User: A binder at this site has to cover greasy helical side chains while accommodating the polar loops and charges beside them. The target is UPF0201 protein CVV28_09545 from Methanobacteriales, and the binder is a nanobody.

Target sequence: MECLVEISSKINLTEDPEKVKKSIHNIFPKGNIQQDADKFFLKGNKDLLNNFKKTLEKREIIAVARLIMDNSLNDNTLTFYISKQTAFVNEINFSEGNSPLGDIQIKIDSSNLEEVLNWLAPIEEFDKF

Starting nanobody: QVQLQESGGGLVQAGGSLRLSCAASRSGFYIAISNWYRQPPGMQRELVATIDYYGSADYADSVKGRFTISRDRARNTVYLQMNSLKPEDTGVYYCNARILVVSEQRFQDYWGQGTQVTVSS

Computed backbone of the complex, before any changes:
């Protein structure tokens, strides 16, 4: 399964950069955070997402995550956001990407995003008859 | 607040057809599951058909082969095509949806007001 993962977050002048790094590493602990101008970012493959995936399972929000991600596809790119405020305390809260201090952006590029999604947030069956 | 509005009910002869629609009042939500319930006169409300976000549908035994649930994700609308109607299908039909509210990270259930279907013999 091939994919390119980029995780990024803005560093506002009023923020402690080390707290922004902690927010990212709490959810995405692998890799070295790089800085370009006023942003931190991580780049890599699906291995960056292993802890995120496990956190979705532990918090029992796979169905929420899958529905949000399915509505965030554009061609071969998936882009979604989580709150950096709640990430600071090891919580995943999805956001719309317009928080005043910015959010953590997760961008995933793949020629087969459905395969990535089936791994990251498998479809769970809803209650039926 | 999301509001669900049913339409398409009415009076029809046995053997006839009707198509019910259920539209959500606004965007900004994702519908995870849509259901049609019915309440026959003097009886309890019963589940008739269900469809999830991915198009997987299921039906009560009493309507299999005659009713088809479908949806249009772009318009947030769910349909119930009812063919070969019987007097036993008479009742108030309710649309119900489980909707994801993104800001709250949770699913909530919403109900329409109902639309009357009457099948005469």
């Amino acid at each position: 399964m091939e994919c390119l993962v980029e995780i990024s977050s803005k560093i506002n002048l009023t923020e402690d950069p080390e707290k922004v790094k902690k927010s990212i590493h709490n959810i995405f602990p692998k890799g070295n955070i790089q800085q370009d101008a006023d942003k931190f970012f991580l780049k890599g493959n699906k291995d960056l997402l292993n802890n995120f995936k496990k956190t979705l399972e532990k918090r029992e929000i796979i169905a929420v995550a899958r529905l949000i991600m399915d509505n965030s596809l554009n061609d071969n790119t998936l882009t979604f956001y989580i709150s950096k405020q709640t990430a600071f305390v090891n919580e995943i809260n999805f956001s719309e990407g317009n928080s005043p201090l910015g959010d953590i952006q997760i961008k995933i590029d793949s020629s087969n995003l459905e395969e990535v999604l089936n791994w990251l947030a498998p479809i769970e069956e809803f209650d039926k008859f | 607040q999301v509001q669900l509005q049913e339409s398409g009910g009415g009076l029809v002869q046995a053997g006839g057809s009707l198509r019910l629609s259920c539209a959500a009042s606004r965007s900004g939500f994702y519908i995870a599951i849509s259901n049609w319930y019915r309440q026959p006169p003097g009886m309890q409300r019963e589940l008739v058909a269900t469809i999830d976000y991915y198009g997987s549908a299921d039906y009560a035994d009493s309507v299999k082969g005659r009713f088809t649930i479908s949806r249009d994700r772009a318009r947030n609308t769910v349909y119930l095509q009812m063919n070969s109607l019987k007097p036993e299908d008479t009742g108030v039909y309710y649309c119900n949806a489980r909707i994801l509210v993104v800001s709250e990270q949770r699913f909530q259930d919403y109900w329409g007001q109902g639309t009357q279907v009457t099948v005469s013999s």

How do we judge changes to it?

Reply: All structures and binding outcomes here are computed, not measured. Each trial changes the nanobody and compares it with the reference, the best design so far. Numbering runs sequentially along each chain, with no antibody scheme.

User: A57 in CDR2 only grazes target K128. Does the A57Q variant retain less predicted affinity than the starting design?

Reply: No, it retains about the same, so the reference stays. Q57 finds no steady partner. Other binder contacts shuffle around the target's tail, with gains at F126 and K128 and losses at F129, which may cancel out.

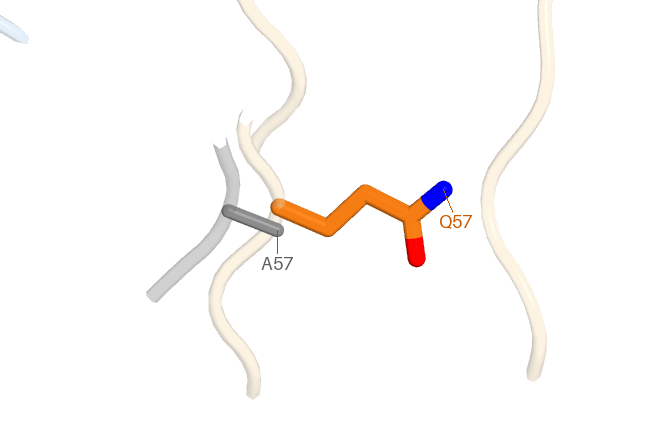
A57Q, with no target residue near enough to draw; close-ups show old side chains in gray, new ones in orange and target residues in blue. Only one of the repeated predictions is pictured each time, with dashes for its possible hydrogen bonds; the text follows the consensus of the predictions, so the two can differ.

User: S56 in CDR2 hydrogen-bonds to target K128, including through its backbone. Determine whether S56H retains, exceeds or falls short of the reference's predicted binding.

Reply: It roughly retains it and is not adopted. H56 has no lasting target contact, which suggests that the serine's bonds contribute little, perhaps because water can replace them.

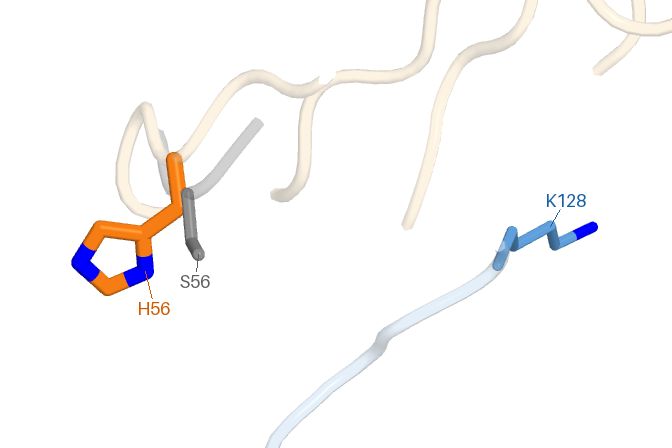
S56H with target K128.

User: Y30 in CDR1 rests on target L67 and N71, while V101 in CDR3 has no steady contact. Classify the predicted effect of Y30L/V101I on binding as increased, decreased or unchanged.

Reply: Greatly increased, and this becomes the reference. L30 touches the same residues as the tyrosine, and I101 stays off the target. A smaller aliphatic side chain may fit the helix better, but the contacts don't explain the gain, and neither change can be credited alone.

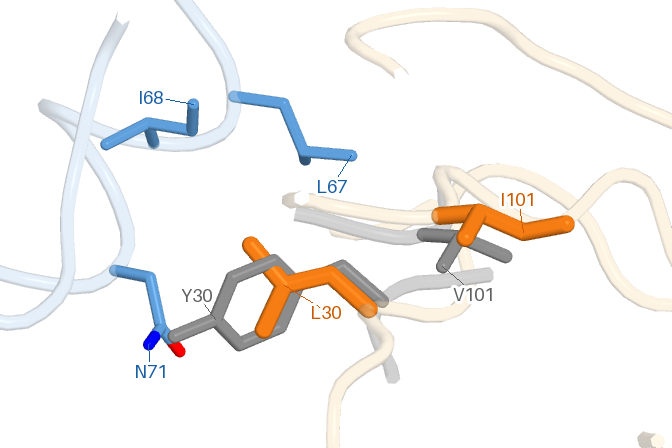
Y30L/V101I with target L67, I68 and N71.

User: I33 in CDR1 contacts target F126, and F107 in CDR3 covers target A63, V64 and L67. Does I33L/F107Y retain less predicted affinity than the reference?

Reply: Yes, it retains less and is dropped. L33 merely brushes target D127, while Y107 keeps V64 but trades A63 and L67 for F126. A hydroxyl may suit that nonpolar patch poorly, though either change could be responsible.

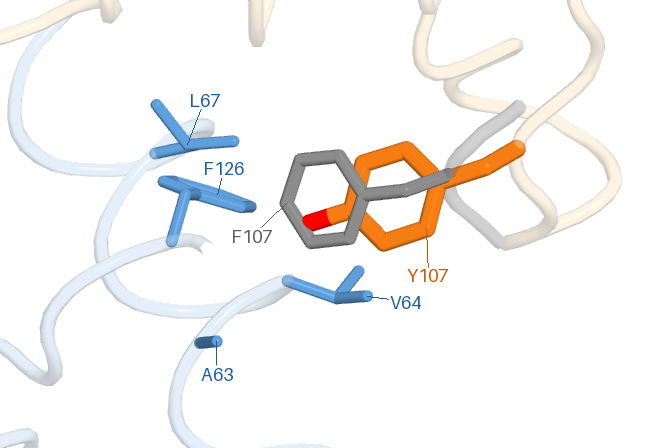
F107Y with target A63, V64, L67 and F126.

User: T50 in CDR2 lies against target K128 and F129. Does T50A retain, exceed or fall short of the reference's modelled binding?

Reply: It falls short, so threonine stays. A50 no longer reaches the target, and binder Y53 and Y54 lose their hydrogen bonds to target N71 and D70. Threonine's extra bulk probably supports the target's tail and helps seat CDR2.

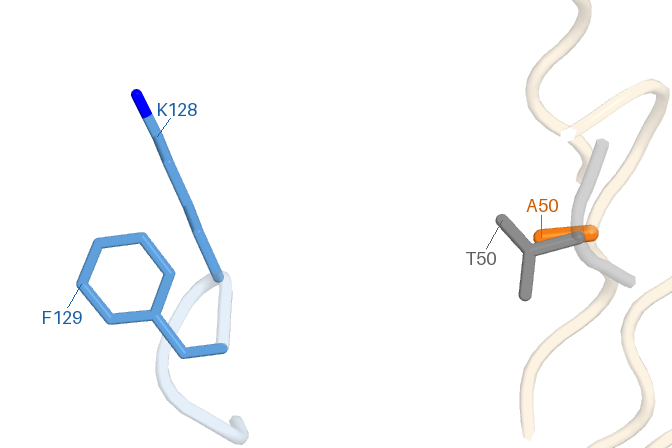
T50A with target K128 and F129.

User: Q105 in CDR3 touches target N93 and hydrogen-bonds to the backbone of I92 and F94. How would you classify the predicted effect of Q105T on binding?

Reply: Increased, and the change joins the reference. T105 gives up the bond to target I92 but keeps the one to F94, and nestles against I61, N93 and F94. Binder V102 also gains target S95 and E96. The shorter, branched side chain seems to let CDR3 settle closer while still satisfying the target's backbone.

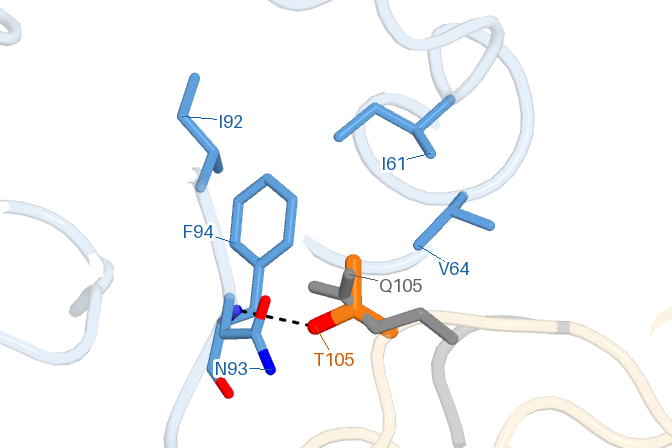
Q105T with target I61, V64, I92, N93 and F94.

User: L30 now sits against target L67, I68 and N71. Does L30I retain less predicted affinity than the reference?

Reply: No, it holds more and becomes the new reference. I30 has the same partners, but binder Y53 now packs against target N71 and hydrogen-bonds to its backbone. Since the two residues are isomers, shape is the likely cause: branching nearer the backbone may position the neighbouring loop better.

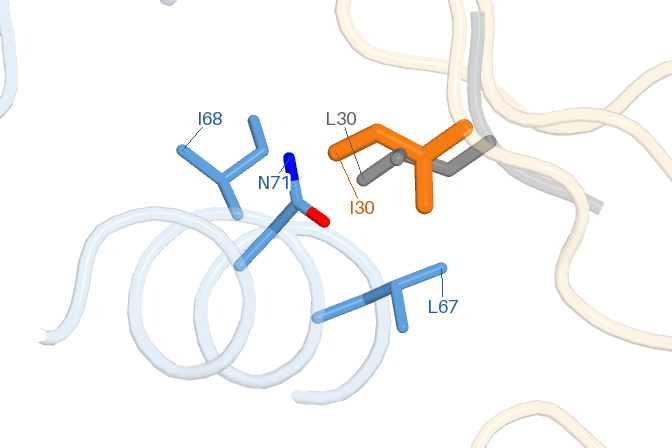
L30I with target L67, I68 and N71.

User: I30 contacts that same trio, and D52 in CDR2 forms a salt bridge with target K128. Determine whether I30L/D52S retains, exceeds or falls short of the reference's predicted binding.

Reply: It falls far short and is discarded. L30 loses target I68, S52 has no steady partner, and binder Y53 loses its packing and backbone bond at target N71. Leucine is already the less favored residue at 30. Removing the aspartate may add to the cost, but that change isn't tested alone.

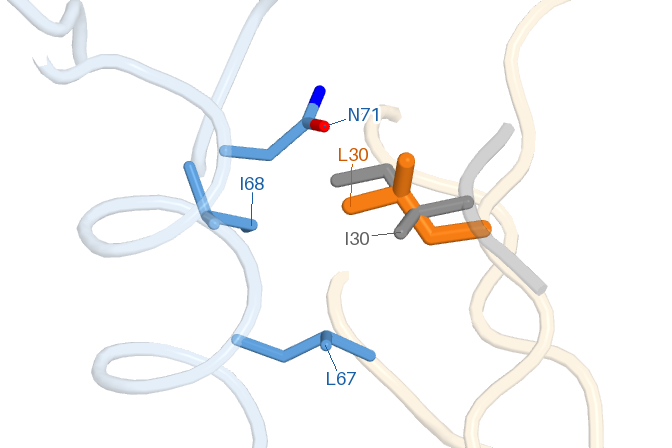
I30L with target L67, I68 and N71.

User: T105 contacts target I61, N93 and F94, bonding to the F94 backbone. Classify the predicted effect of T105Q on binding.

Reply: Sharply decreased, so threonine remains. Q105 recovers the backbone bond to target I92 and touches V64, but no longer packs against I61 or F94. Binder V102 lets go of target S95 and E96, and the D52 salt bridge disappears. Close fit apparently matters more here than extra hydrogen bonding.

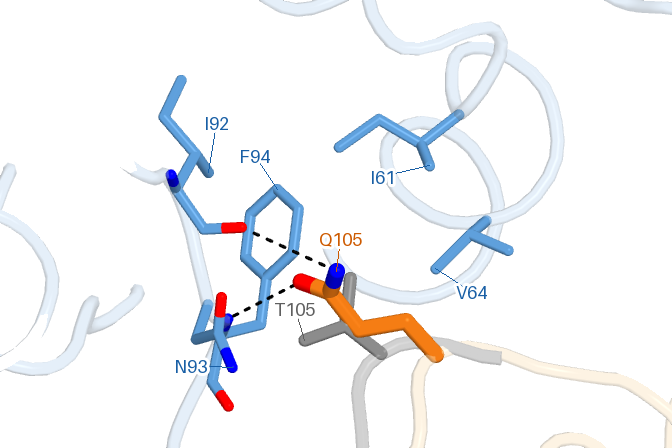
T105Q with target I61, V64, I92, N93 and F94.

User: N35 in CDR1 has no steady contact with the target. Is the N35D variant expected to retain less affinity than the reference?

Reply: No, about the same, and the reference stands. D35 also stays clear of the target. Binder I30 loses target I68, and D52 loses its salt bridge to target K128, so neither contact looks indispensable.

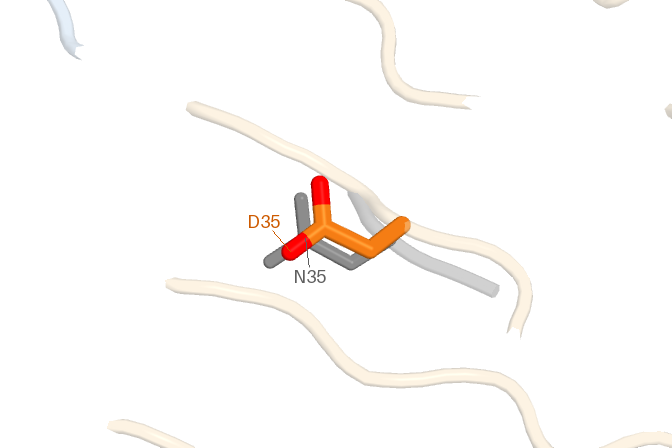
N35D, with no target residue near enough to draw.

User: V102 in CDR3 fits against target I68, F94, S95 and E96. Does V102M retain, exceed or fall short of the reference's computed binding?

Reply: It falls short and is set aside. M102 keeps target I68 and E96 but loses F94 and S95, and binder Y53 loses its bond to the target N71 backbone. A long, flexible side chain probably fills this spot less neatly than compact valine.

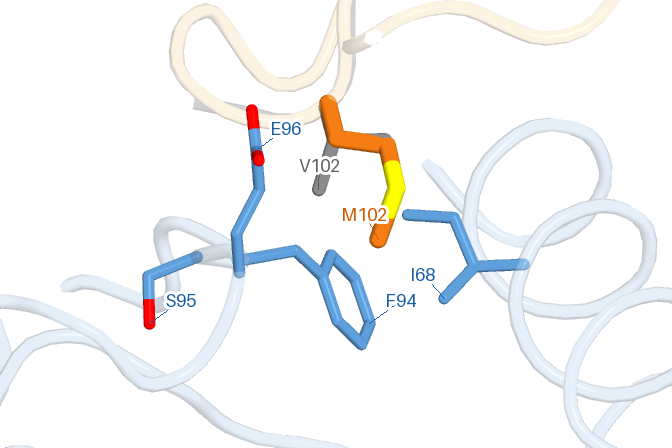
V102M with target I68, F94, S95 and E96.

User: I30 lies on target L67, I68 and N71, and nearby A32 just skims L67. Is predicted binding increased, decreased or unchanged by I30L/A32L?

Reply: Greatly decreased, so neither change is kept. L30 holds the same partners and L32 presses on target L67, yet the D52 salt bridge and the Y53 bond to the target N71 backbone vanish. Added bulk may displace CDR2, although the return to leucine at 30 could explain part of the loss.

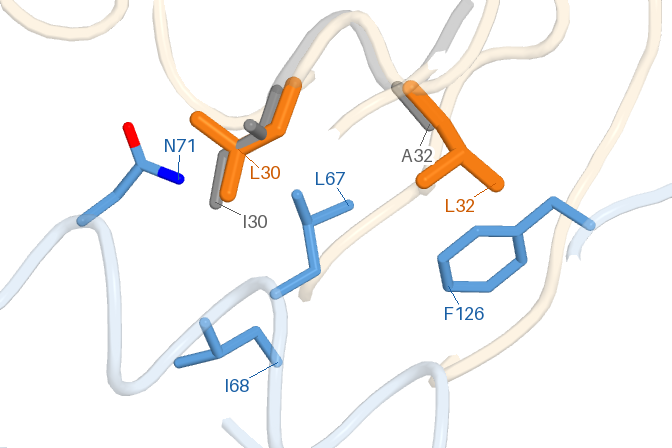
I30L/A32L with target L67, I68, N71 and F126.

User: D58 in CDR2 rests on target F129, and T105 on target I61, N93 and F94. Does D58K/T105Q retain less predicted affinity than the reference?

Reply: Yes, much less, and the reference holds. K58 keeps target F129 and forms a salt bridge with D127, while binder D52 loses its own. Q105 again lacks target I61, and binder V102 slips off target F94 and S95. T105Q alone brings a large drop, so we can only say that K58 doesn't rescue it.

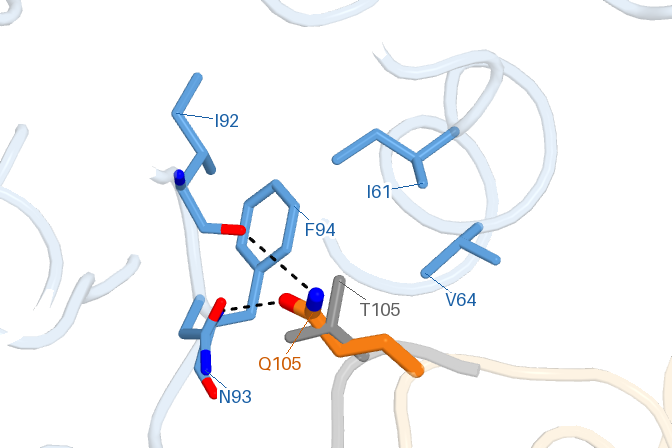
T105Q with target I61, V64, I92, N93 and F94.

User: Y59 in CDR2 makes only glancing contact with target F129. Determine whether Y59F retains, exceeds or falls short of the reference's modelled binding.

Reply: It retains about the same and is not carried forward. F59 has no steady target contact, so the hydroxyl appears to matter little at this edge of the interface.

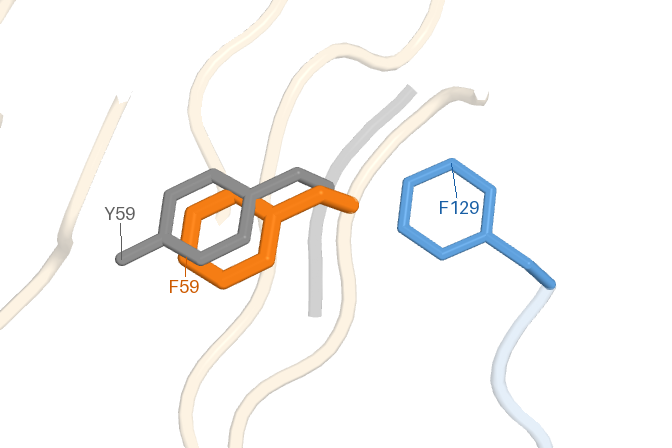
Y59F with target F129.

User: Back to V102, which meets target I68, F94, S95 and E96. Classify the predicted effect of V102T on binding.

Reply: Decreased, so valine stays. T102 keeps all those partners, though binder Y53 loses its bond to the target N71 backbone. Threonine has nearly valine's shape, so the likely cost is a hydroxyl beside nonpolar I68 and F94. Together with methionine, this suggests that both shape and hydrophobicity count.

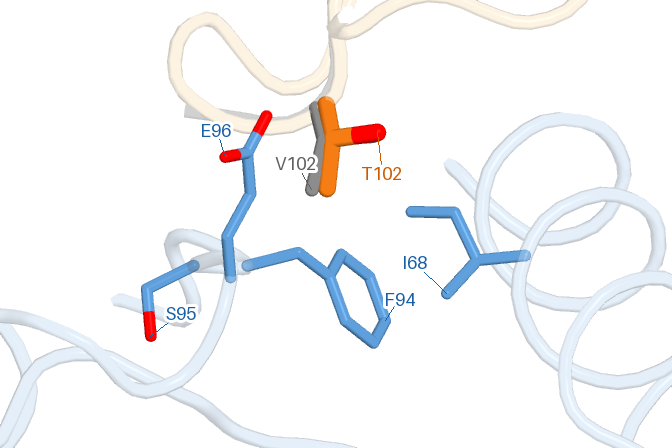
V102T with target I68, F94, S95 and E96.

User: G28 in CDR1 grazes target E96, and F107 covers target A63, V64 and L67. Does G28H/F107Y retain less predicted affinity than the reference?

Reply: Yes, far less, and both changes are dropped. H28 finds no partner, Y107 loses target A63, and binder Y53 loses its bond to the target N71 backbone. Both variants with Y107 leave A63 and fare worse, but each has a second change. Here, replacing glycine could also strain CDR1.

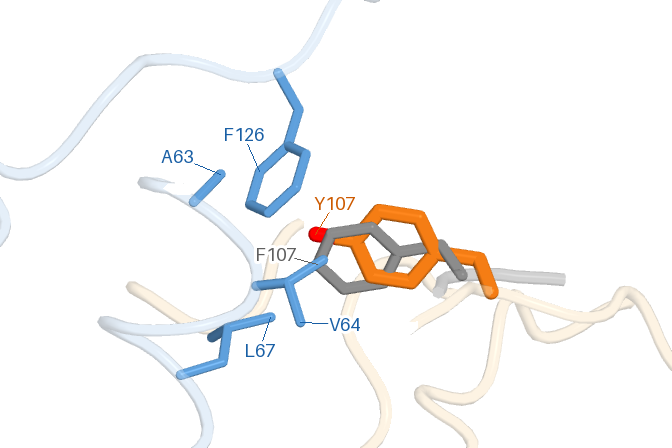
F107Y with target A63, V64, L67 and F126.

User: Y53 in CDR2 lies against target L67 and N71, hydrogen-bonding to the N71 side chain and backbone. Does Y53R retain, exceed or fall short of the reference's predicted binding?

Reply: It falls well short, so tyrosine stays. R53 bonds to the target A63 backbone instead, abandoning L67 and N71. Binder Y54 loses target D70, and the D52 salt bridge goes too. Arginine apparently can't replace a rigid ring that both covers the helix and places a hydrogen-bonding group.

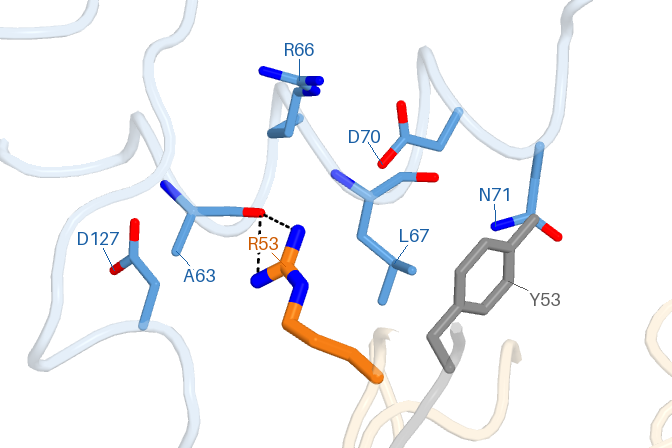
Y53R with target A63, R66, L67, D70, N71 and D127.

User: Which design comes out best overall, and what does this target want from a binder?

Reply: The best carries Y30I/V101I/Q105T. It is predicted to bind far better than the start, with a confidently modelled interface.

Final sequence: QVQLQESGGGLVQAGGSLRLSCAASRSGFIIAISNWYRQPPGMQRELVATIDYYGSADYADSVKGRFTISRDRARNTVYLQMNSLKPEDTGVYYCNARILIVSETRFQDYWGQGTQVTVSS

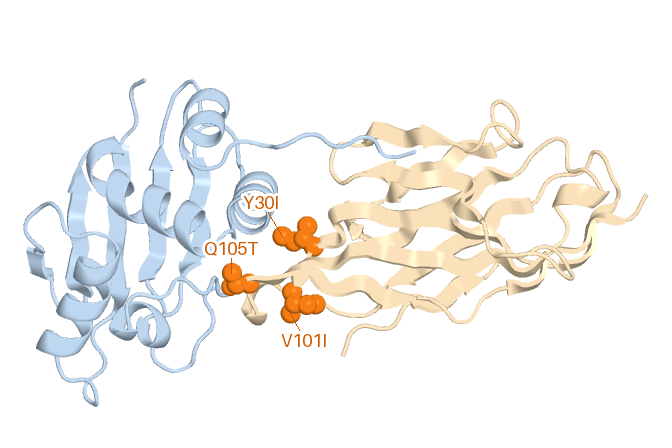
The final complex, with the target pale blue, the binder pale orange and side chains that differ from the start as orange spheres.

The predictions favor compact, branched side chains against the target's helix and adjoining loop. That means isoleucine at binder position 30 for target L67, I68 and N71, valine at 102 for I68 and F94, and threonine at 105, which packs on I61 while bonding to the F94 backbone. They also favor tyrosine at 53 for target L67 and N71, and threonine at 50 against F129.

Binder L100 and F107 cover the greasy patch around target V64 and L67, and Y54 bonds to target D70, though none is tested alone. The contribution of I101 is also unresolved. The tested changes at binder positions 35, 56, 57 and 59 make little difference, and the polar links to target K128 seem dispensable individually.

The predictions argue against long side chains at 102 and 105, a hydroxyl at 102, alanine at 50 and arginine at 53. Less firmly, they discourage tyrosine at 107 and extra bulk at 28 or 32. Overall, they favor close, mostly nonpolar packing over added hydrogen bonds or charges.